Side-chain changes in a minibinder against a DUF1285 domain-containing protein

The binder covered a surface assembled from helical, strand and loop residues of a DUF1285 domain-containing protein from Cellvibrionaceae. Aromatic and aliphatic side chains lay there among several charged and polar ones.

Target sequence: MNSPTSSILDTIADLEKQYCDKLPPVHLWSPELNGDLDMRIDREGQWFYQGSRIERLPMVKMFSTILKREADDYFLVTPVEKWRIQVEVAPFLITAWREVDANGEPGLALATNVGTEFLLDGDHPMWVDVATDGSPLPSVMVRGNLPGLLSRAVYYQLAEIATEEDGRFFVQSCGERFYLG

Starting binder, 65 residues: MEEEEEFEEEEFEEIIRSFESGGMRGGLKEIIEILLENDDDNDEDEEIFLKIIKAMAKKKKKKKQ

All structures and effects on binding were computed, and none was measured. A script chose the changes, and each variant was built on and compared with the best design so far, called the baseline.

Changing binder arginine 25 to lysine was predicted to improve binding, and this variant became the baseline. The starting design had no reliable placement on the target. Lys25, in a loop, kept the positive charge and formed no lasting contact, so the contacts did not explain the gain.

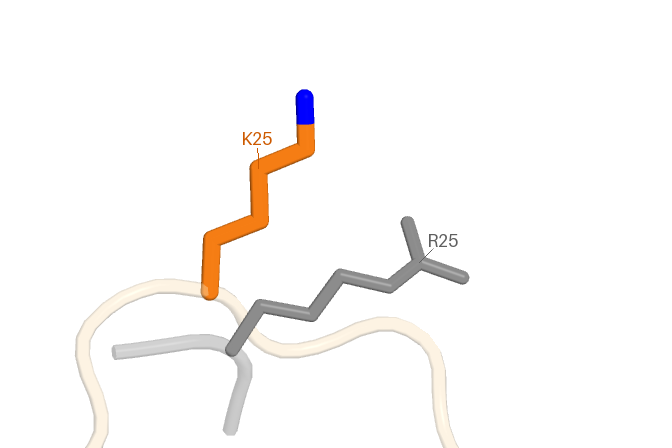
Arginine 25 to lysine, with no target residue near enough to draw; close-ups show old side chains in gray, new ones in orange and target residues in blue. The close-ups each come from a single predicted structure, whose polar contacts are dashed; the text counts only contacts that most of the models share.

Glycine 26 to lysine gave a large predicted loss. This loop glycine had only grazed target Glu81, yet the variant could not be docked with confidence. So slight a contact offered little explanation.

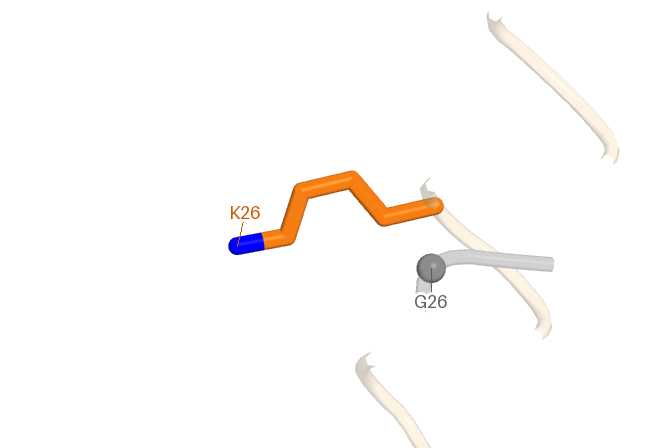
Glycine 26 to lysine, overlaid on the earlier pose, with no target residue close enough to show.

Leucine 28 to isoleucine, together with aspartate 41 to serine, was expected to reduce affinity. Leu28, in the binder's second helix, had rested against target Ile66, Leu76, Thr78 and Trp83, with a backbone hydrogen bond to Glu81. Loop residue Asp41 had merely brushed target Arg56 and Pro58. The binding mode became uncertain, possibly because isoleucine branches nearer the backbone, although neither change was tested alone.

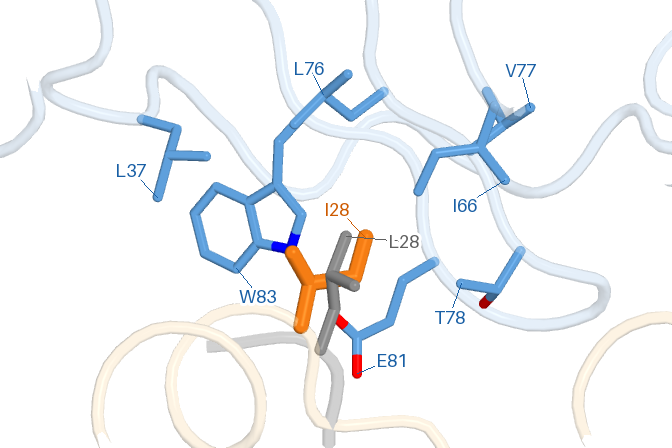
Leucine 28 to isoleucine among target Ile66, Leu76, Thr78, Glu81 and Trp83.

The next variant combined leucine 28 to isoleucine, isoleucine 32 to leucine, glutamate 33 to aspartate and aspartate 40 to valine, and was predicted to bind more weakly. Binder Ile32 had lain against target Met39, Tyr49 and Phe63, Glu33 had hydrogen-bonded to Tyr49, and the Asp40 backbone had bonded to Arg56. No dependable pose remained. Reshaping two hydrophobic contacts at once may have spoiled the fit.

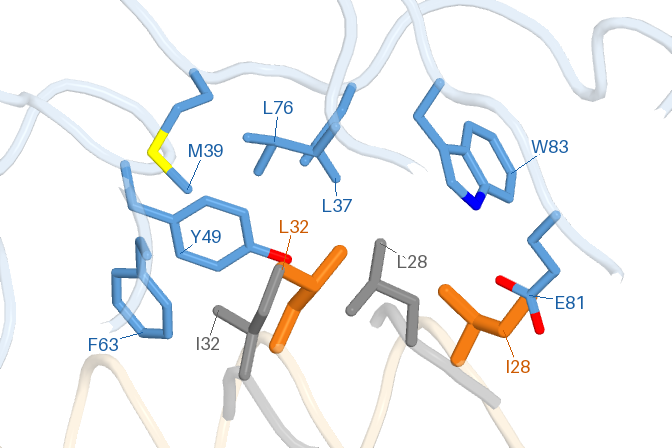
Leucine 28 to isoleucine and isoleucine 32 to leucine, overlaid on the earlier pose near target Met39, Tyr49, Phe63 and Trp83.

With methionine 24 changed to alanine, predicted binding was essentially unchanged. Neither side chain engaged the target steadily from this binder loop, and the baseline was retained.

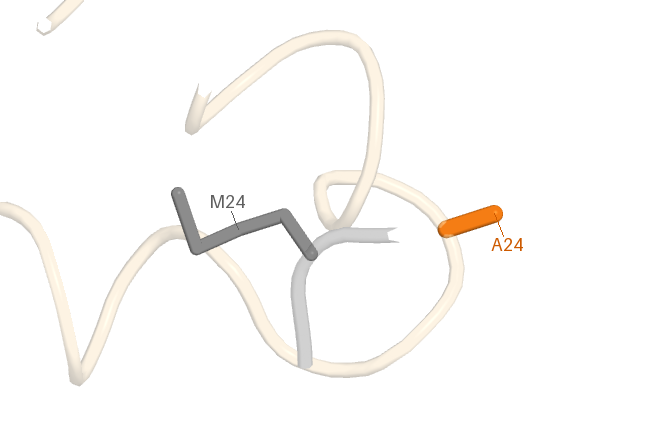
Methionine 24 to alanine, with the old binder overlaid on the new pose and no target residue within drawing range.

Asparagine 42 to aspartate was predicted to be harmless but no improvement, and was not kept. It added a negative charge to the binder's third helix, but neither residue found a steady partner on the target.

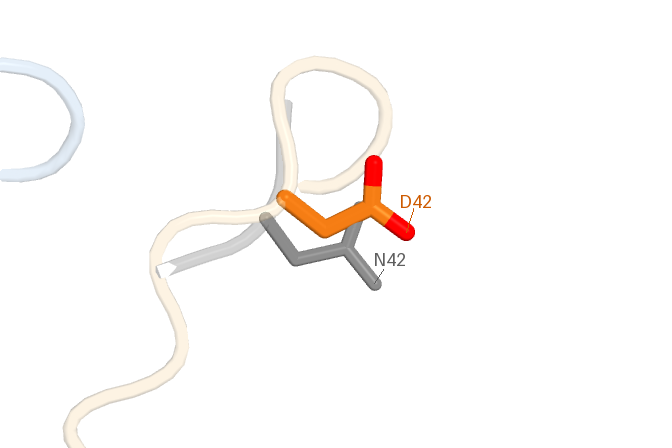
Asparagine 42 to aspartate, with no target residue near enough to appear.

Glycine 27 to aspartate, isoleucine 32 to phenylalanine, phenylalanine 49 to leucine and alanine 57 to valine were jointly expected to reduce affinity sharply. Binder Phe49 had covered target Met62, Phe63 and Ile66, while Gly27 and Ala57 had lightly touched Glu81 and Pro79, respectively. The variant had no credible placement. Crowding at position 32, lost aromatic packing at 49 and repulsion between Asp27 and target Glu81 were all plausible causes.

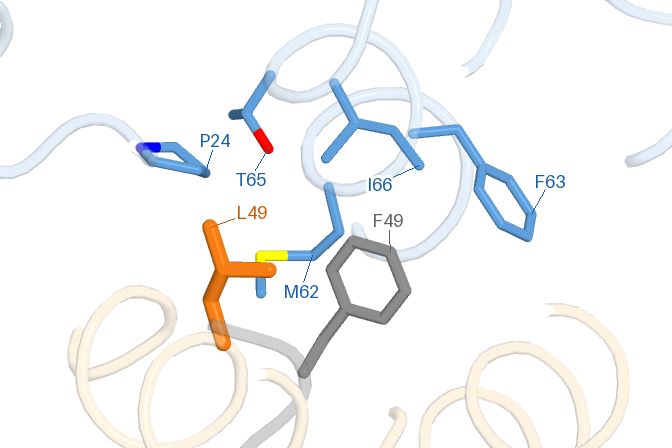
Phenylalanine 49 to leucine beside target Met62, Phe63 and Ile66.

Glutamate 33 to aspartate, made alone, left predicted binding about level and the baseline in place. The shorter acid kept the hydrogen bond to target Tyr49 but no longer packed against it, suggesting that the polar contact mattered more than the length.

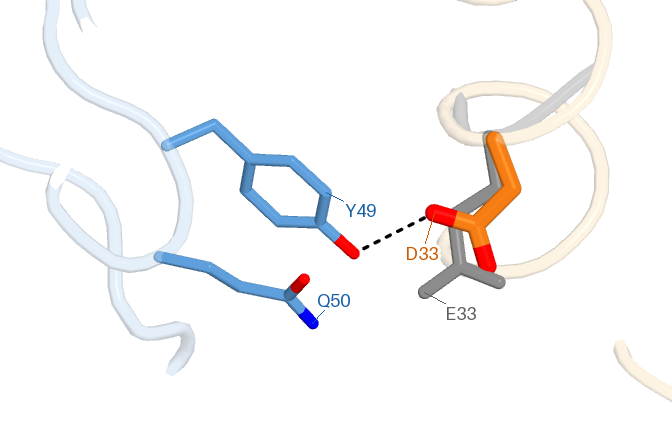
Glutamate 33 to aspartate near target Tyr49 and Gln50.

Pairing asparagine 42 to aspartate with aspartate 45 to methionine produced a predicted gain, and both were carried forward. Binder Asp45 had only skimmed target Met59 and Met62, whereas Met45 packed against Met59, a better chemical match. Asp42 now formed a salt bridge with target Arg56 and lay against Pro58. Binder Leu35 also reached target Phe63, while Glu46 left Met62. Since Asp42 had been neutral alone, the methionine was probably needed, perhaps seating the helix so that the salt bridge could form.

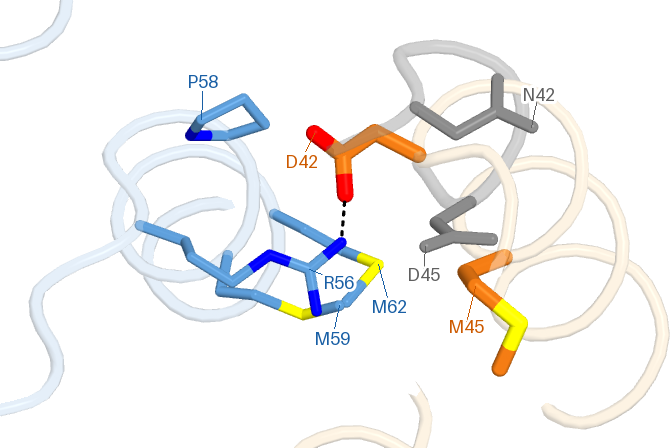
Aspartate 45 to methionine and asparagine 42 to aspartate, with target Arg56, Pro58, Met59 and Met62.

A variant carrying glycine 26 to lysine, lysine 29 to proline, aspartate 40 to valine and lysine 59 to glutamate was predicted to bind more tightly and became the baseline. Binder Pro29 packed against target Leu37 and Trp83, as lysine had, and may have steadied the beginning of the second helix. Val40 preserved the backbone bond to target Arg56, and positions 26 and 59 had no stable contacts. Binder Leu36 shifted from target Phe63 to Met59, Met45 gained Met62, and Leu28 lost Leu76. No single change could be credited, but the earlier predicted harm from Lys26 evidently depended on context.

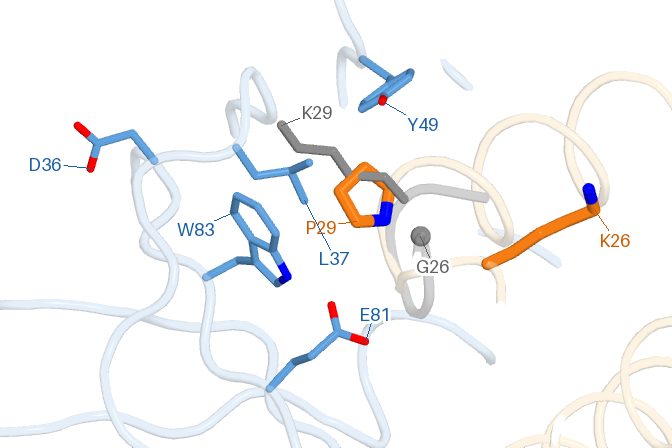
Lysine 29 to proline and glycine 26 to lysine, with target Leu37, Glu81 and Trp83.

Glycine 27 to serine was expected to enhance affinity and was adopted. Both residues made only glancing contact with target Glu81, so no new interaction accounted for the result. Serine may have restrained the binder loop.

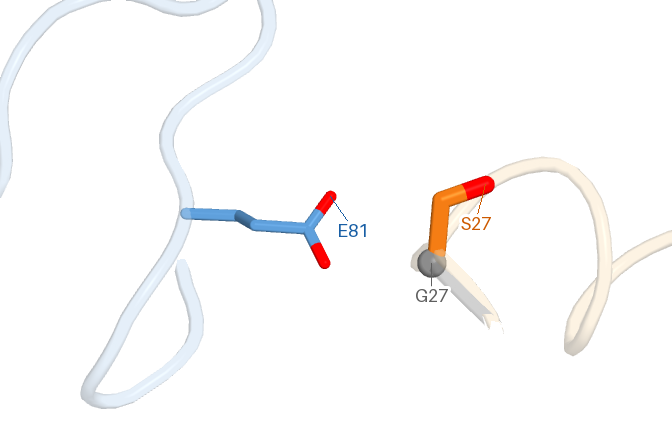
Glycine 27 to serine next to target Glu81.

Methionine 24 to alanine and isoleucine 53 to leucine were together predicted to be helpful, and both entered the baseline. In the third helix, Leu53 kept isoleucine's contacts with target Trp29 and Thr78 and also reached Pro24. Binder Met45 gained target Arg56, while Leu28 lost Ile66. Ala24 still lacked a steady contact and had earlier been neutral, making leucine the likelier contributor.

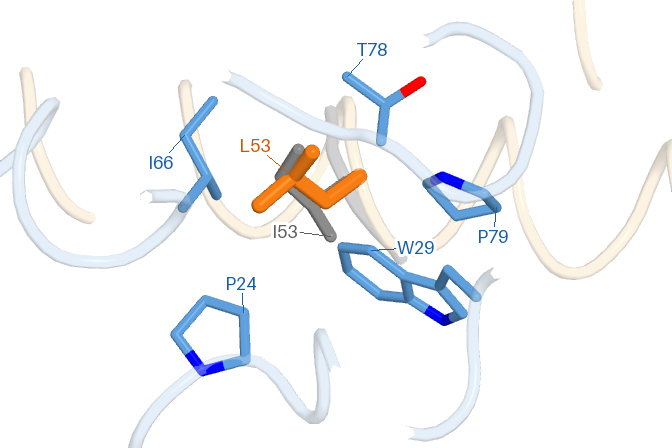
Isoleucine 53 to leucine near target Pro24, Trp29 and Thr78.

Predicted binding was greatly reduced by leucine 28 to phenylalanine, proline 29 to leucine, aspartate 42 to methionine and lysine 60 to leucine, made together. No trustworthy pose emerged. The changes enlarged both residues lying against target Trp83, removed the acid paired with Arg56, and replaced a lysine that had hydrogen-bonded to the Pro79 backbone and rested on Val80. Any of these could have contributed.

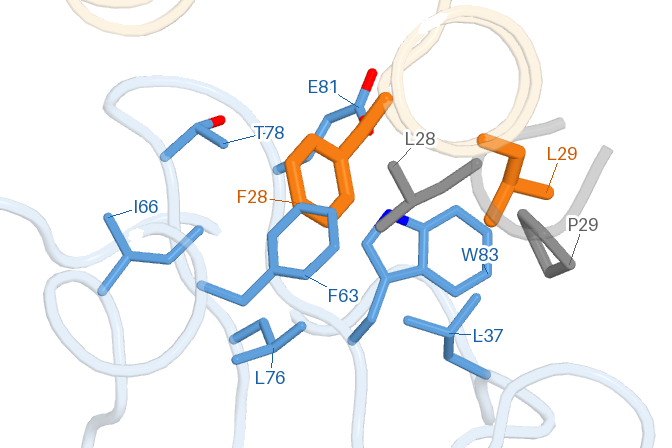
Leucine 28 to phenylalanine and proline 29 to leucine, with target Leu37, Thr78, Glu81 and Trp83.

Combining leucine 28 to lysine, glutamate 33 to glutamine, methionine 45 to leucine and phenylalanine 49 to valine was predicted to be very harmful. The binder could no longer be placed reliably. Glu33 had bonded to target Tyr49 and Gln50, which glutamine could in principle also do. Likelier causes were the charge introduced near target Trp83 and the shorter side chains facing the target helix around Met62.

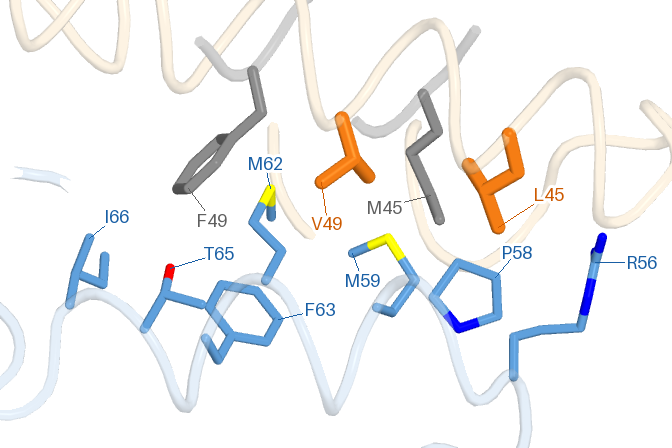
Methionine 45 to leucine and phenylalanine 49 to valine, with target Met59, Met62, Phe63 and Ile66.

Leucine 28 to isoleucine with lysine 63 to isoleucine brought a large predicted loss. Binder Ile28 retained the contacts with target Thr78, Trp83 and the bond to Glu81, and position 63 had no lasting contact either way. However, binder Ile32 lost target Met39, Glu33 its bond to Gln50, and Met45 its packing on Arg56. Every variant containing Ile28 had fared worse, suggesting a poor fit, although that change was never isolated.

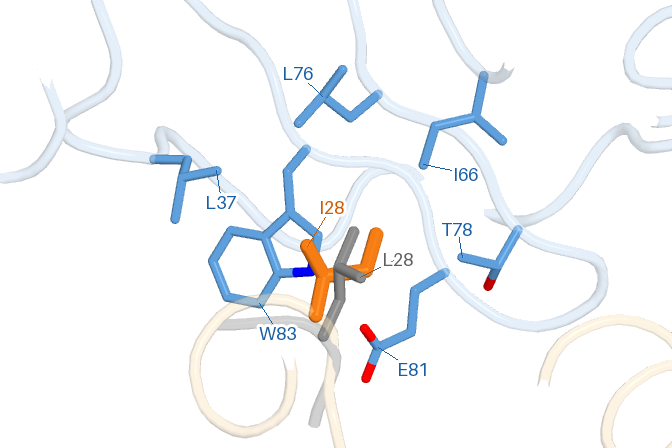
Leucine 28 to isoleucine beside target Thr78, Glu81 and Trp83.

The best design was therefore the baseline established with Ala24 and Leu53, which also carried Lys25, Lys26, Ser27, Pro29, Val40, Asp42, Met45 and Glu59. It had a confidently modelled interface and was predicted to bind far more tightly than the start.

Final binder: MEEEEEFEEEEFEEIIRSFESGGAKKSLPEIIEILLENDVDDDEMEEIFLKILKAMAKEKKKKKQ

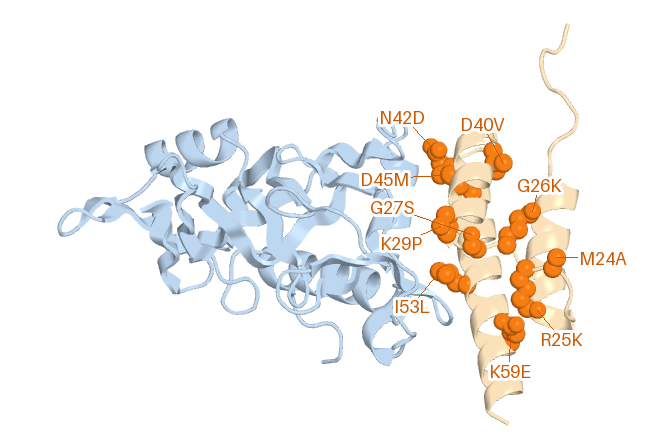
The final complex, with the target in pale blue, the binder in pale orange and side chains differing from the start as orange spheres.

For this target, the predictions favored hydrophobic side chains along two binder helices. In one, Leu28 and Pro29 met target Trp83, while Ile32, Leu35 and Leu36 covered the patch around Tyr49, Met59 and Phe63. In the other, Met45 and Phe49 lay along the target helix bearing Met62, and Leu53, Met56 and Ala57 covered the region of Trp29 and Thr78 to Val80. The favored polar contacts were an acid at binder position 33 for target Tyr49, Asp42 and the backbones of positions 38 and 40 for Arg56, and Lys60 for the Pro79 backbone. The predictions argued against replacing Leu28 or Ile32, shrinking Phe49, or returning an acid to position 45, although this evidence came from combined changes.